The target is a MarR family DNA-binding transcriptional regulator from Eubacteriales.

Target sequence: MNYNKEMNKTNVEFGDMPPQAFLLGLLSAFDNRYQAAADEYLKEITWKQFFAIICINLCKEAPTINELSDVMGSSHQNVKQILLRLEKKGFIATFEDEKDKRKQRIYVTDAARNFLETNDNNGQQSQYVIGRIFEGIDEKSLMTTIQTIMKMERNLNEL

Starting minibinder sequence: SREEFRRRMAERMFRIFREYFRENGLSEEEIEELRELFRRLRGDEEQRELFDFLRKHGDSTVVMAAAGARAFEFL

Predicted starting complex, target first:
């Protein structure tokens, strides 16, 4: 796509924006809005902290930091920062791996389990919000969108 | 019905994953295991079994999407 020569000046022209670039912008805007809404709803923890708890809880065995970083798709540094905040709140704890004492394994505490149970009991609110977000979108459109985004993500991962 | 709707959506999600995993070289036996995991999907234990399968066989996209979907269900 050919961009206007004056793109780097005060007056940016968007008339030649390709649909691909517009879609990427929409995905970013949607994700930002949804994460902000989730932060406000959760209050006690951020969306990213909540996501870490869910990822730990989905693992059959308490994950290492490396394993959790892979599951979350986040850098070790970002994951360590999230874990420090969760540990301070009493939501996670670590212990040494039995086979390799240099490895730390992460588990969710009873406090985190109680938090998850409270939010699961409030799941009707999230079901309502999701229903409103997808209102007017038929099943075919939804499934096509999922397939398209999965292909886009696969292509991105192969770069 | 609501139950019928969930069954249709689960079947469509399995077909999406089946297509995705066949492109990634999973055997027919592994794909059958995936179908069974979707069929049995109910509570936390079954969700962990599916997640474990996705970690073993999927790439980061599928794993992150499944974890994200679970997290969004709690909101």
């Amino acid at each position: 796509m050919n961009y206007n020569k004056e793109m780097n000046k005060t007056n940016v022209e968007f008339g030649d924006m390709p649909p691909q670039a517009f879609l990427l912008g929409l995905l970013s805007a949607f994700d930002n809005r949804y994460q902000a809404a989730a932060d406000e709803y959760l209050k006690e923890i951020t969306w990213k902290q909540f996501f870490a708890i869910i990822c730990i809880n989905l693992c059959k065995e308490a994950p290492t930091i490396n394993e959790l970083s892979d599951v979350m798709g986040s850098s070790h540094q970002n994951v360590k920062q999230i874990l420090l905040r969760l540990e301070k709140k009493g939501f996670i704890a670590t212990f040494e791996d039995e086979k390799d004492k240099r490895k730390q394994r992460i588990y969710v505490t009873d406090a985190a389990r109680n938090f998850l149970e409270t939010n699961d009991n409030n799941g009707q609110q999230s079901q309502y919000v999701i229903g409103r977000i997808f209102e007017g979108i038929d099943e075919k459109s939804l499934m096509t969108t999922i397939q398209t985004i999965m292909k886009m993500e696969r292509n991105l991962n192969e770069l | 019905s609501r139950e019928e709707f969930r069954r249709r959506m689960a079947e469509r999600m399995f077909r999406i994953f089946r297509e995705y995993f066949r492109e990634n070289g999973l055997s027919e036996e592994e794909i059958e295991e995936l179908r069974e995991l979707f069929r049995r999907l109910r509570g936390d234990e079954e969700q962990r079994e599916l997640f474990d399968f996705l970690r073993k066989h999927g790439d980061s996209t599928v794993v992150m999407a499944a974890a994200g979907a679970r997290a969004f269900e709690f909101l």

All structures and outcomes here are computed predictions, not measurements.

Should N24R be avoided? Not necessarily; it is predicted to be neutral. The binder's Asn24, in the loop after helix 1, only grazes the target's Arg154, and arginine finds no lasting partner. Little is given up, and the starting design remains the baseline.

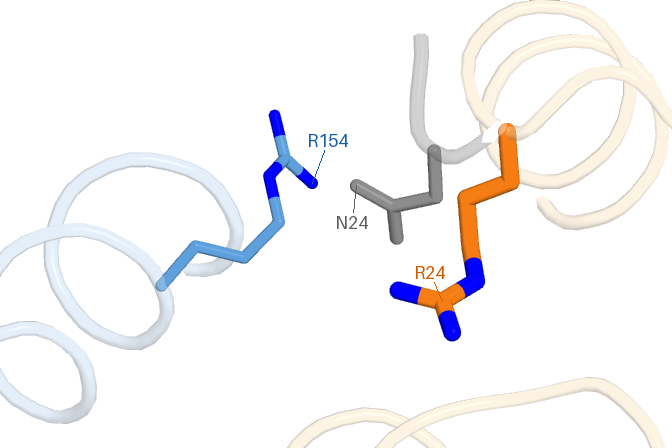
N24R beside the target's Arg154, with the old side chain in gray, the new one in orange and the target in blue. Here and below, any dashes link polar atoms that lie close in one sampled model; some don't hold up in repeat predictions, and the text doesn't count them.

Is the F72L candidate an improvement over the baseline? No, predicted binding is on par. Leucine in helix 4 lies against the target's Tyr34 and Trp47 just as phenylalanine does, while the binder's Leu75 trades target Tyr34 for Phe50. An aromatic ring seems unnecessary here, though Phe72 stays.

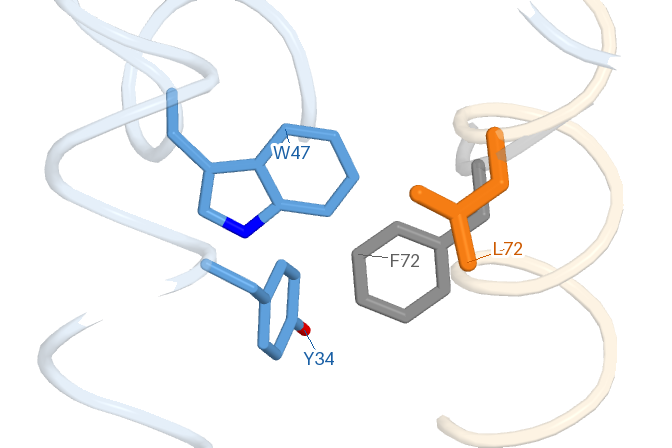
F72L with the target's Tyr34 and Trp47.

Can I order Y20W without worrying about losing binding? Yes, binding is expected to hold steady. Either ring on helix 1 rests on the target's Met150 and Arg154. The binder's Thr61 picks up target Met150 but loses its hydrogen bond to Asn157. The larger ring brings no net benefit and is not adopted.

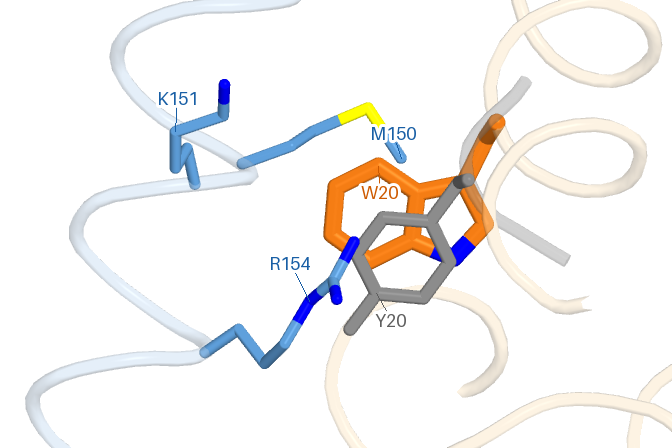
Y20W with the target's Met150, Lys151 and Arg154.

Should M9Q be avoided? Not necessarily; modelled binding barely changes. Met9 on helix 1 leans on the target's Glu139, whereas glutamine makes no consistent contact. The salt bridge from binder Glu23 to target Arg154 also disappears, as does the Thr61 bond to target Asn157. These contacts appear dispensable in this design, and the baseline stands.

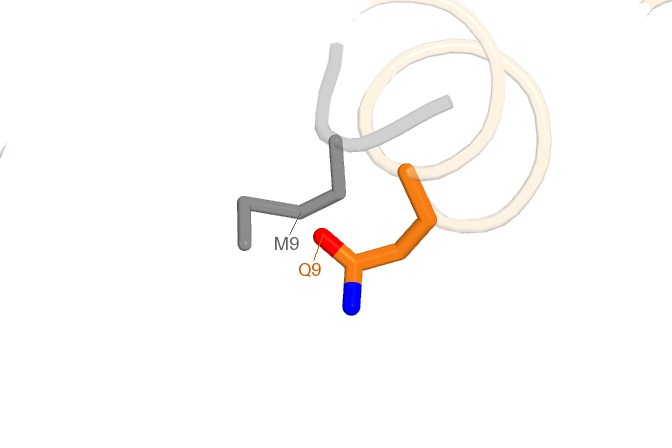
M9Q with the old binder superimposed on the new pose and no target residue near enough to draw.

Does F5Y improve on the baseline? No, the two are predicted to bind about equally. Neither ring at this early position in helix 1 stays in touch with the target, so the added hydroxyl has no evident partner there. Phe5 remains.

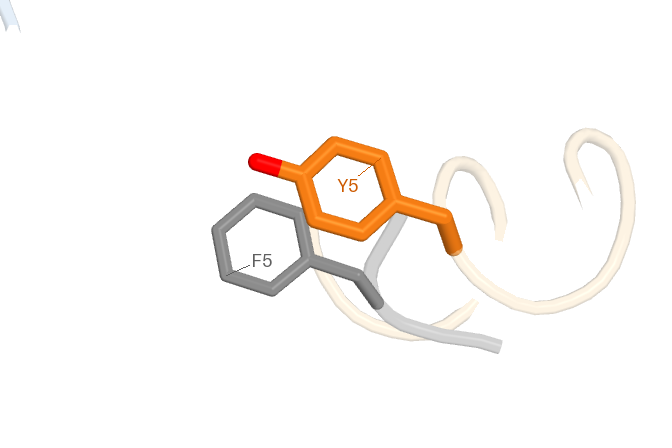
F5Y with the old binder overlaid on the new pose and no target residue close enough to show.

Can I order F74I without risking binding? Yes, binding is predicted to improve. At the end of helix 4, Phe74 contacts the target's Phe50, Ile54, Leu116 and Asp120. Isoleucine keeps only Phe50 and Ile54, and the binder's neighboring Leu75 now reaches Phe50 too. A compact hydrophobic side chain may let the helix end settle better against this nonpolar patch. F74I joins the baseline.

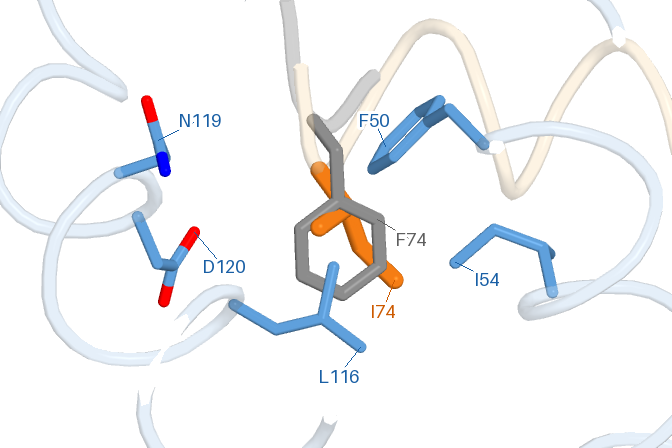
F74I among the target's Phe50, Ile54, Leu116, Asn119 and Asp120.

Should R12I be avoided? No, it boosts predicted binding. Arg12 on helix 1 forms a salt bridge with the target's Glu139. Isoleucine merely rests against that residue, but the binder's Arg8, one turn away, takes over the bridge. Binder Arg15 also meets target Met143, and binder Glu19 hydrogen-bonds to target Gln147. The gain may come from adding nonpolar surface while a neighbor preserves the charge pairing. R12I is carried forward.

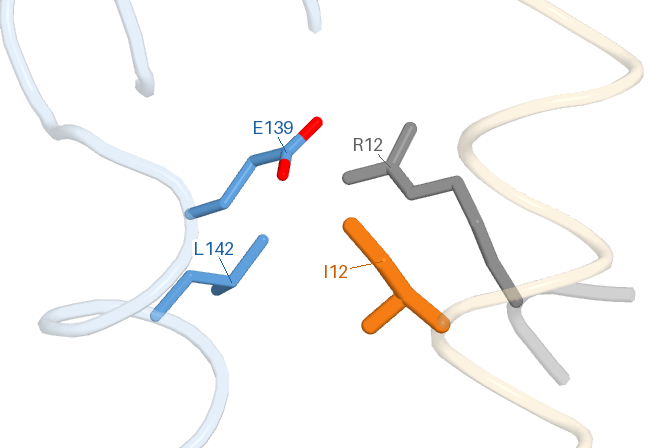
R12I with the target's Glu139 and Leu142.

Is the N24H candidate better than the baseline? No, its computed binding is similar. Asn24 has no persistent target contact in this baseline, and histidine only brushes the target's Arg154, while binder Glu19 loses its bond to target Gln147. As with arginine, this loop position seems tolerant, and asparagine stays.

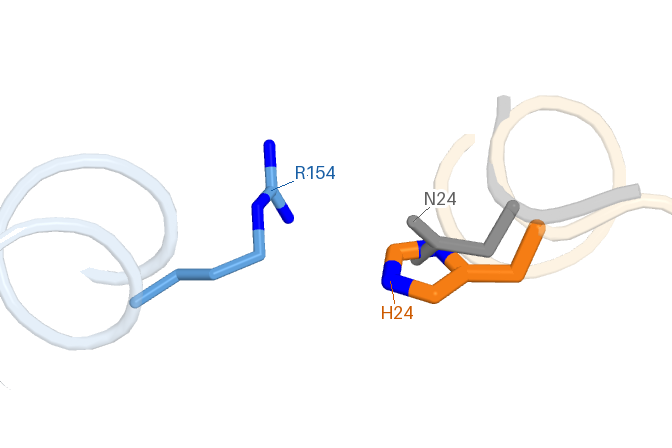
N24H near the target's Arg154.

Can I order Q47Y without worrying about losing binding? Yes, the model expects stronger binding. Gln47 on helix 3 hardly reaches the target's Leu58, whereas tyrosine packs against it, plausibly because a broad ring covers a leucine better than a polar amide does. Binder Asp44 gains a hydrogen bond to target Asn57, and binder Tyr20 gains packing and a backbone hydrogen bond with target Arg154. Some helix 1 contacts fade, including Ile12 with target Glu139 and Arg15 with target Met143. The baseline now carries F74I + R12I + Q47Y.

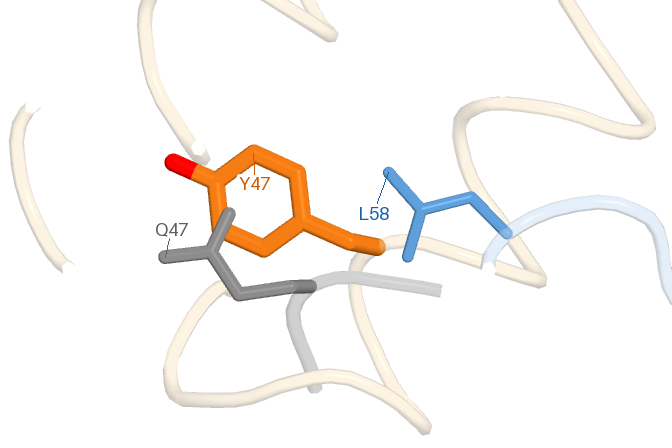
Q47Y with the target's Leu58.

Should F72L be avoided on this baseline? Not necessarily; the prediction is neutral. The binder's Phe72 now lies against the target's Ile130, and leucine does the same. Either hydrophobic side chain seems adequate, even with a different partner, so phenylalanine is retained.

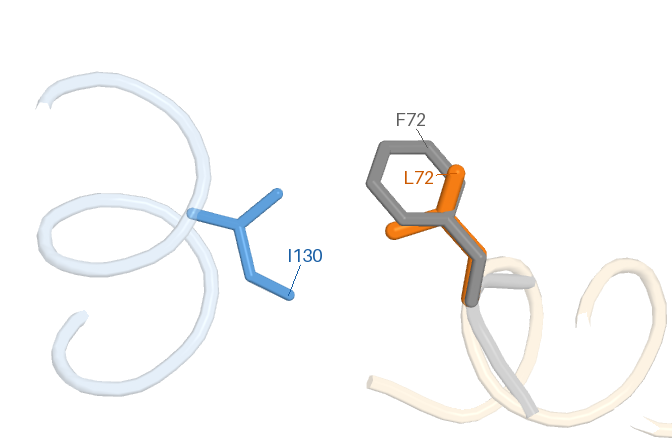
F72L with the target's Ile130.

Is the D44E candidate an improvement over the baseline? No, it is a predicted step backward. Asp44 on helix 3 hydrogen-bonds to the target's Asn57 and packs against Leu58, and glutamate keeps only the bond. Binder Ala71 and Leu75 gain packing, but binder Phe51 leaves target Cys55, and binder Asp59 and Thr61 lose hydrogen bonds to target Asn157 and Glu153, respectively. With the charge unchanged, the extra length probably disturbs the fit. Asp44 stays.

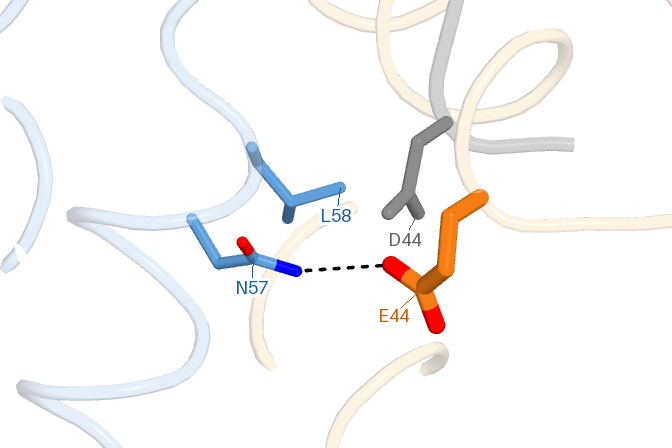
D44E with the target's Asn57 and Leu58.

Can I order M64G without risking binding? No, modelled binding drops. Met64 on helix 4 nestles against the target's Phe51 and Met72, while glycine barely skims target Phe51 and Val71. Removing the side chain probably leaves a hydrophobic gap and may loosen the helix. A new salt bridge from binder Arg70 to target Asp120 does not compensate, and Met64 is kept.

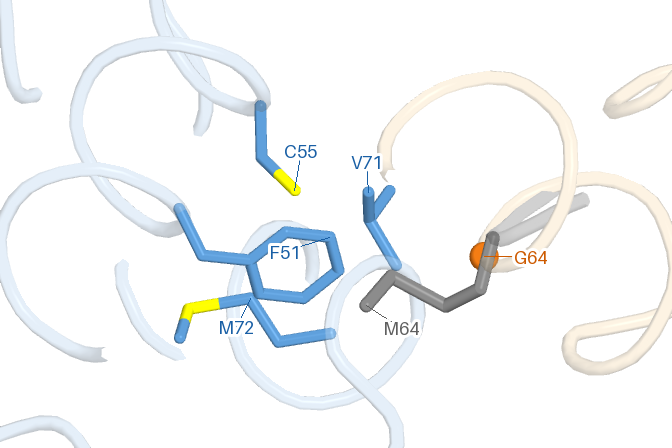
M64G with the target's Phe51, Cys55, Val71 and Met72.

Should G68P be avoided? Yes, predicted binding falls sharply. Gly68, in the middle of helix 4, only just meets the target's Phe51. Proline presses against that ring, but binder Phe51 loses target Cys55, binder Arg55 loses target Val71, and Tyr20 loses its backbone bond to target Arg154. Added bulk may crowd the interface, and proline probably also distorts the helix because it cannot donate a backbone hydrogen bond. The baseline is unchanged.

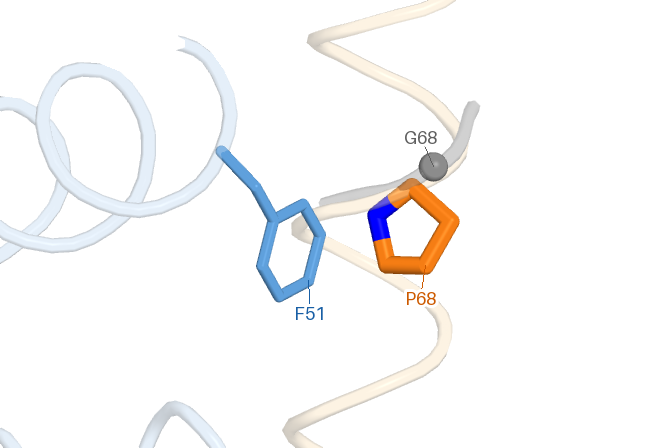
G68P with the target's Phe51.

Does G68N improve on the baseline? No, it is predicted to bind less well. Asparagine also makes fuller contact with the target's Phe51, yet the hydrogen bonds from binder Asp59 and Thr61 to target Asn157 and Glu153 disappear. Both substitutions at this position add contact and do worse, suggesting that glycine leaves room the target's ring needs. The milder loss here fits asparagine being less disruptive to a helix than proline. Gly68 remains.

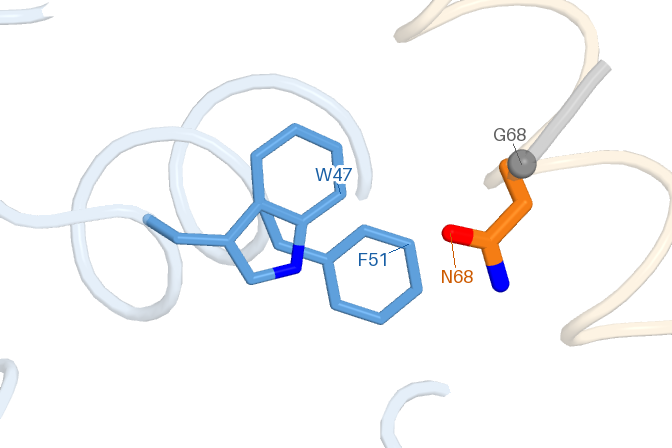
G68N with the target's Trp47 and Phe51.

Can I order F72P without worrying about losing binding? No, a large drop is predicted. Proline still touches the target's Ile130, but binder Tyr47 and Phe51 lose target Leu58 and Cys55, and Tyr20 loses its backbone bond to target Arg154. Since leucine is tolerated here, the likely cause is strain on the backbone of helix 4 rather than the missing aromatic ring. The substitution is dropped.

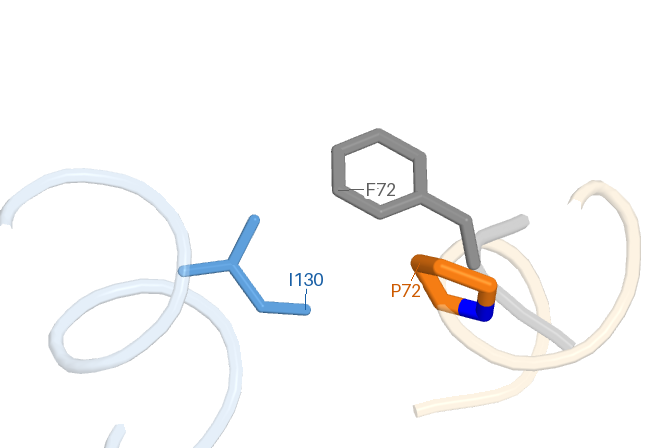
F72P with the target's Ile130.

Should V63A be avoided? Yes, computed binding is far weaker. Val63 on helix 4 has only a glancing contact with the target's Val71, and alanine loses it. That alone hardly explains so large a drop. Binder Ile16 also leaves target Met150 and binder Tyr47 leaves target Leu58, so valine may help hold the binder's helices in position. Val63 is retained.

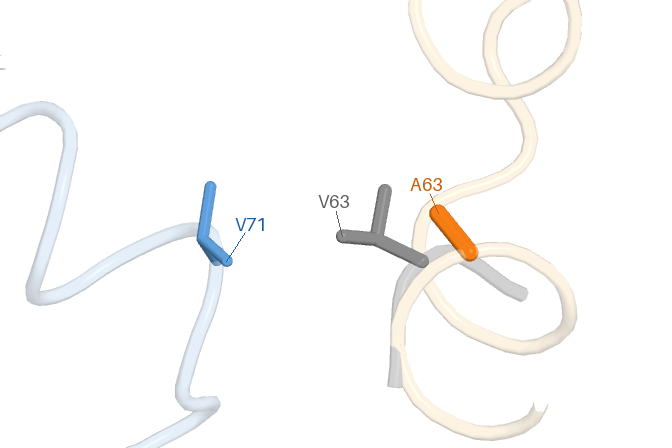
V63A near the target's Val71.

Is the E23Y candidate an improvement over the baseline? No, predicted binding weakens. Glu23, in the loop after helix 1, sits near the target's like-charged Glu158. Tyrosine removes that apparent repulsion but finds no stable partner, and binder Tyr47, Phe51 and Asp59 lose target Leu58, Cys55 and Asn157, respectively. The local contacts do not explain the decline, and Glu23 stays.

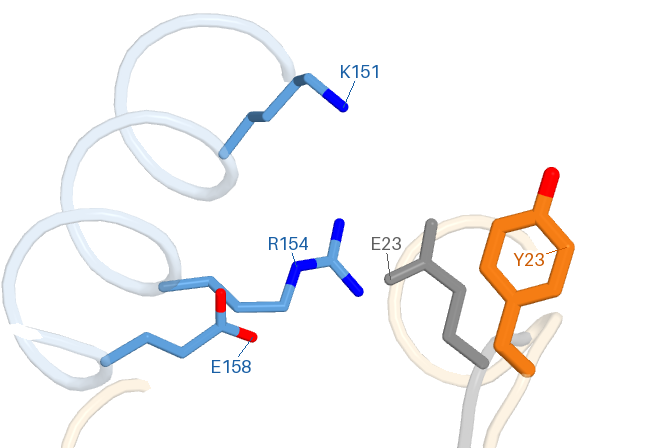
E23Y with the target's Lys151, Arg154 and Glu158.

The best design overall is R12I + Q47Y + F74I. It is predicted to bind far better than the starting design, and its interface is modelled with confidence.

Final sequence: SREEFRRRMAEIMFRIFREYFRENGLSEEEIEELRELFRRLRGDEEYRELFDFLRKHGDSTVVMAAAGARAFEIL

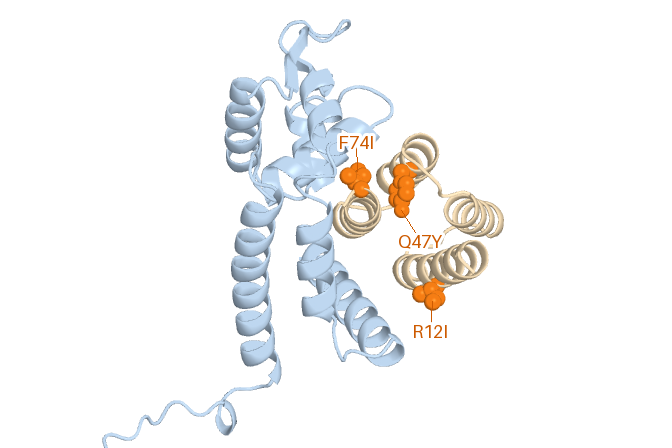
The final complex, with the target in pale blue, the binder in pale orange and the side chains that differ from the start as orange spheres.

The predictions favor a binder that covers the target's nonpolar patches with well-sized side chains. On helix 4, that means compact Ile74 against target Phe50 and Ile54, Met64 against target Phe51 and Met72, and phenylalanine or leucine at position 72. On helix 3, they favor aromatic Tyr47 over target Leu58, with binder Phe51 alongside on target Cys55 and Leu58. On helix 1, nonpolar Ile12 meets target Met143, and a ring at position 20 covers target Met150 and Arg154.

Polar contacts complete the modelled interface: binder Arg8 pairs with target Glu139, the short Asp44 bonds to target Asn57, and binder Asp59 and Thr61 engage target Asn157 and Glu153. The substitutions tried at binder positions 5, 9 and 24 make little predicted difference.

The predictions argue against proline within helix 4, added bulk at Gly68, trimming Val63 or Met64, lengthening Asp44 and putting tyrosine at position 23. A residue that hardly touches this target can still be important to keep, and more contact does not always mean better predicted binding.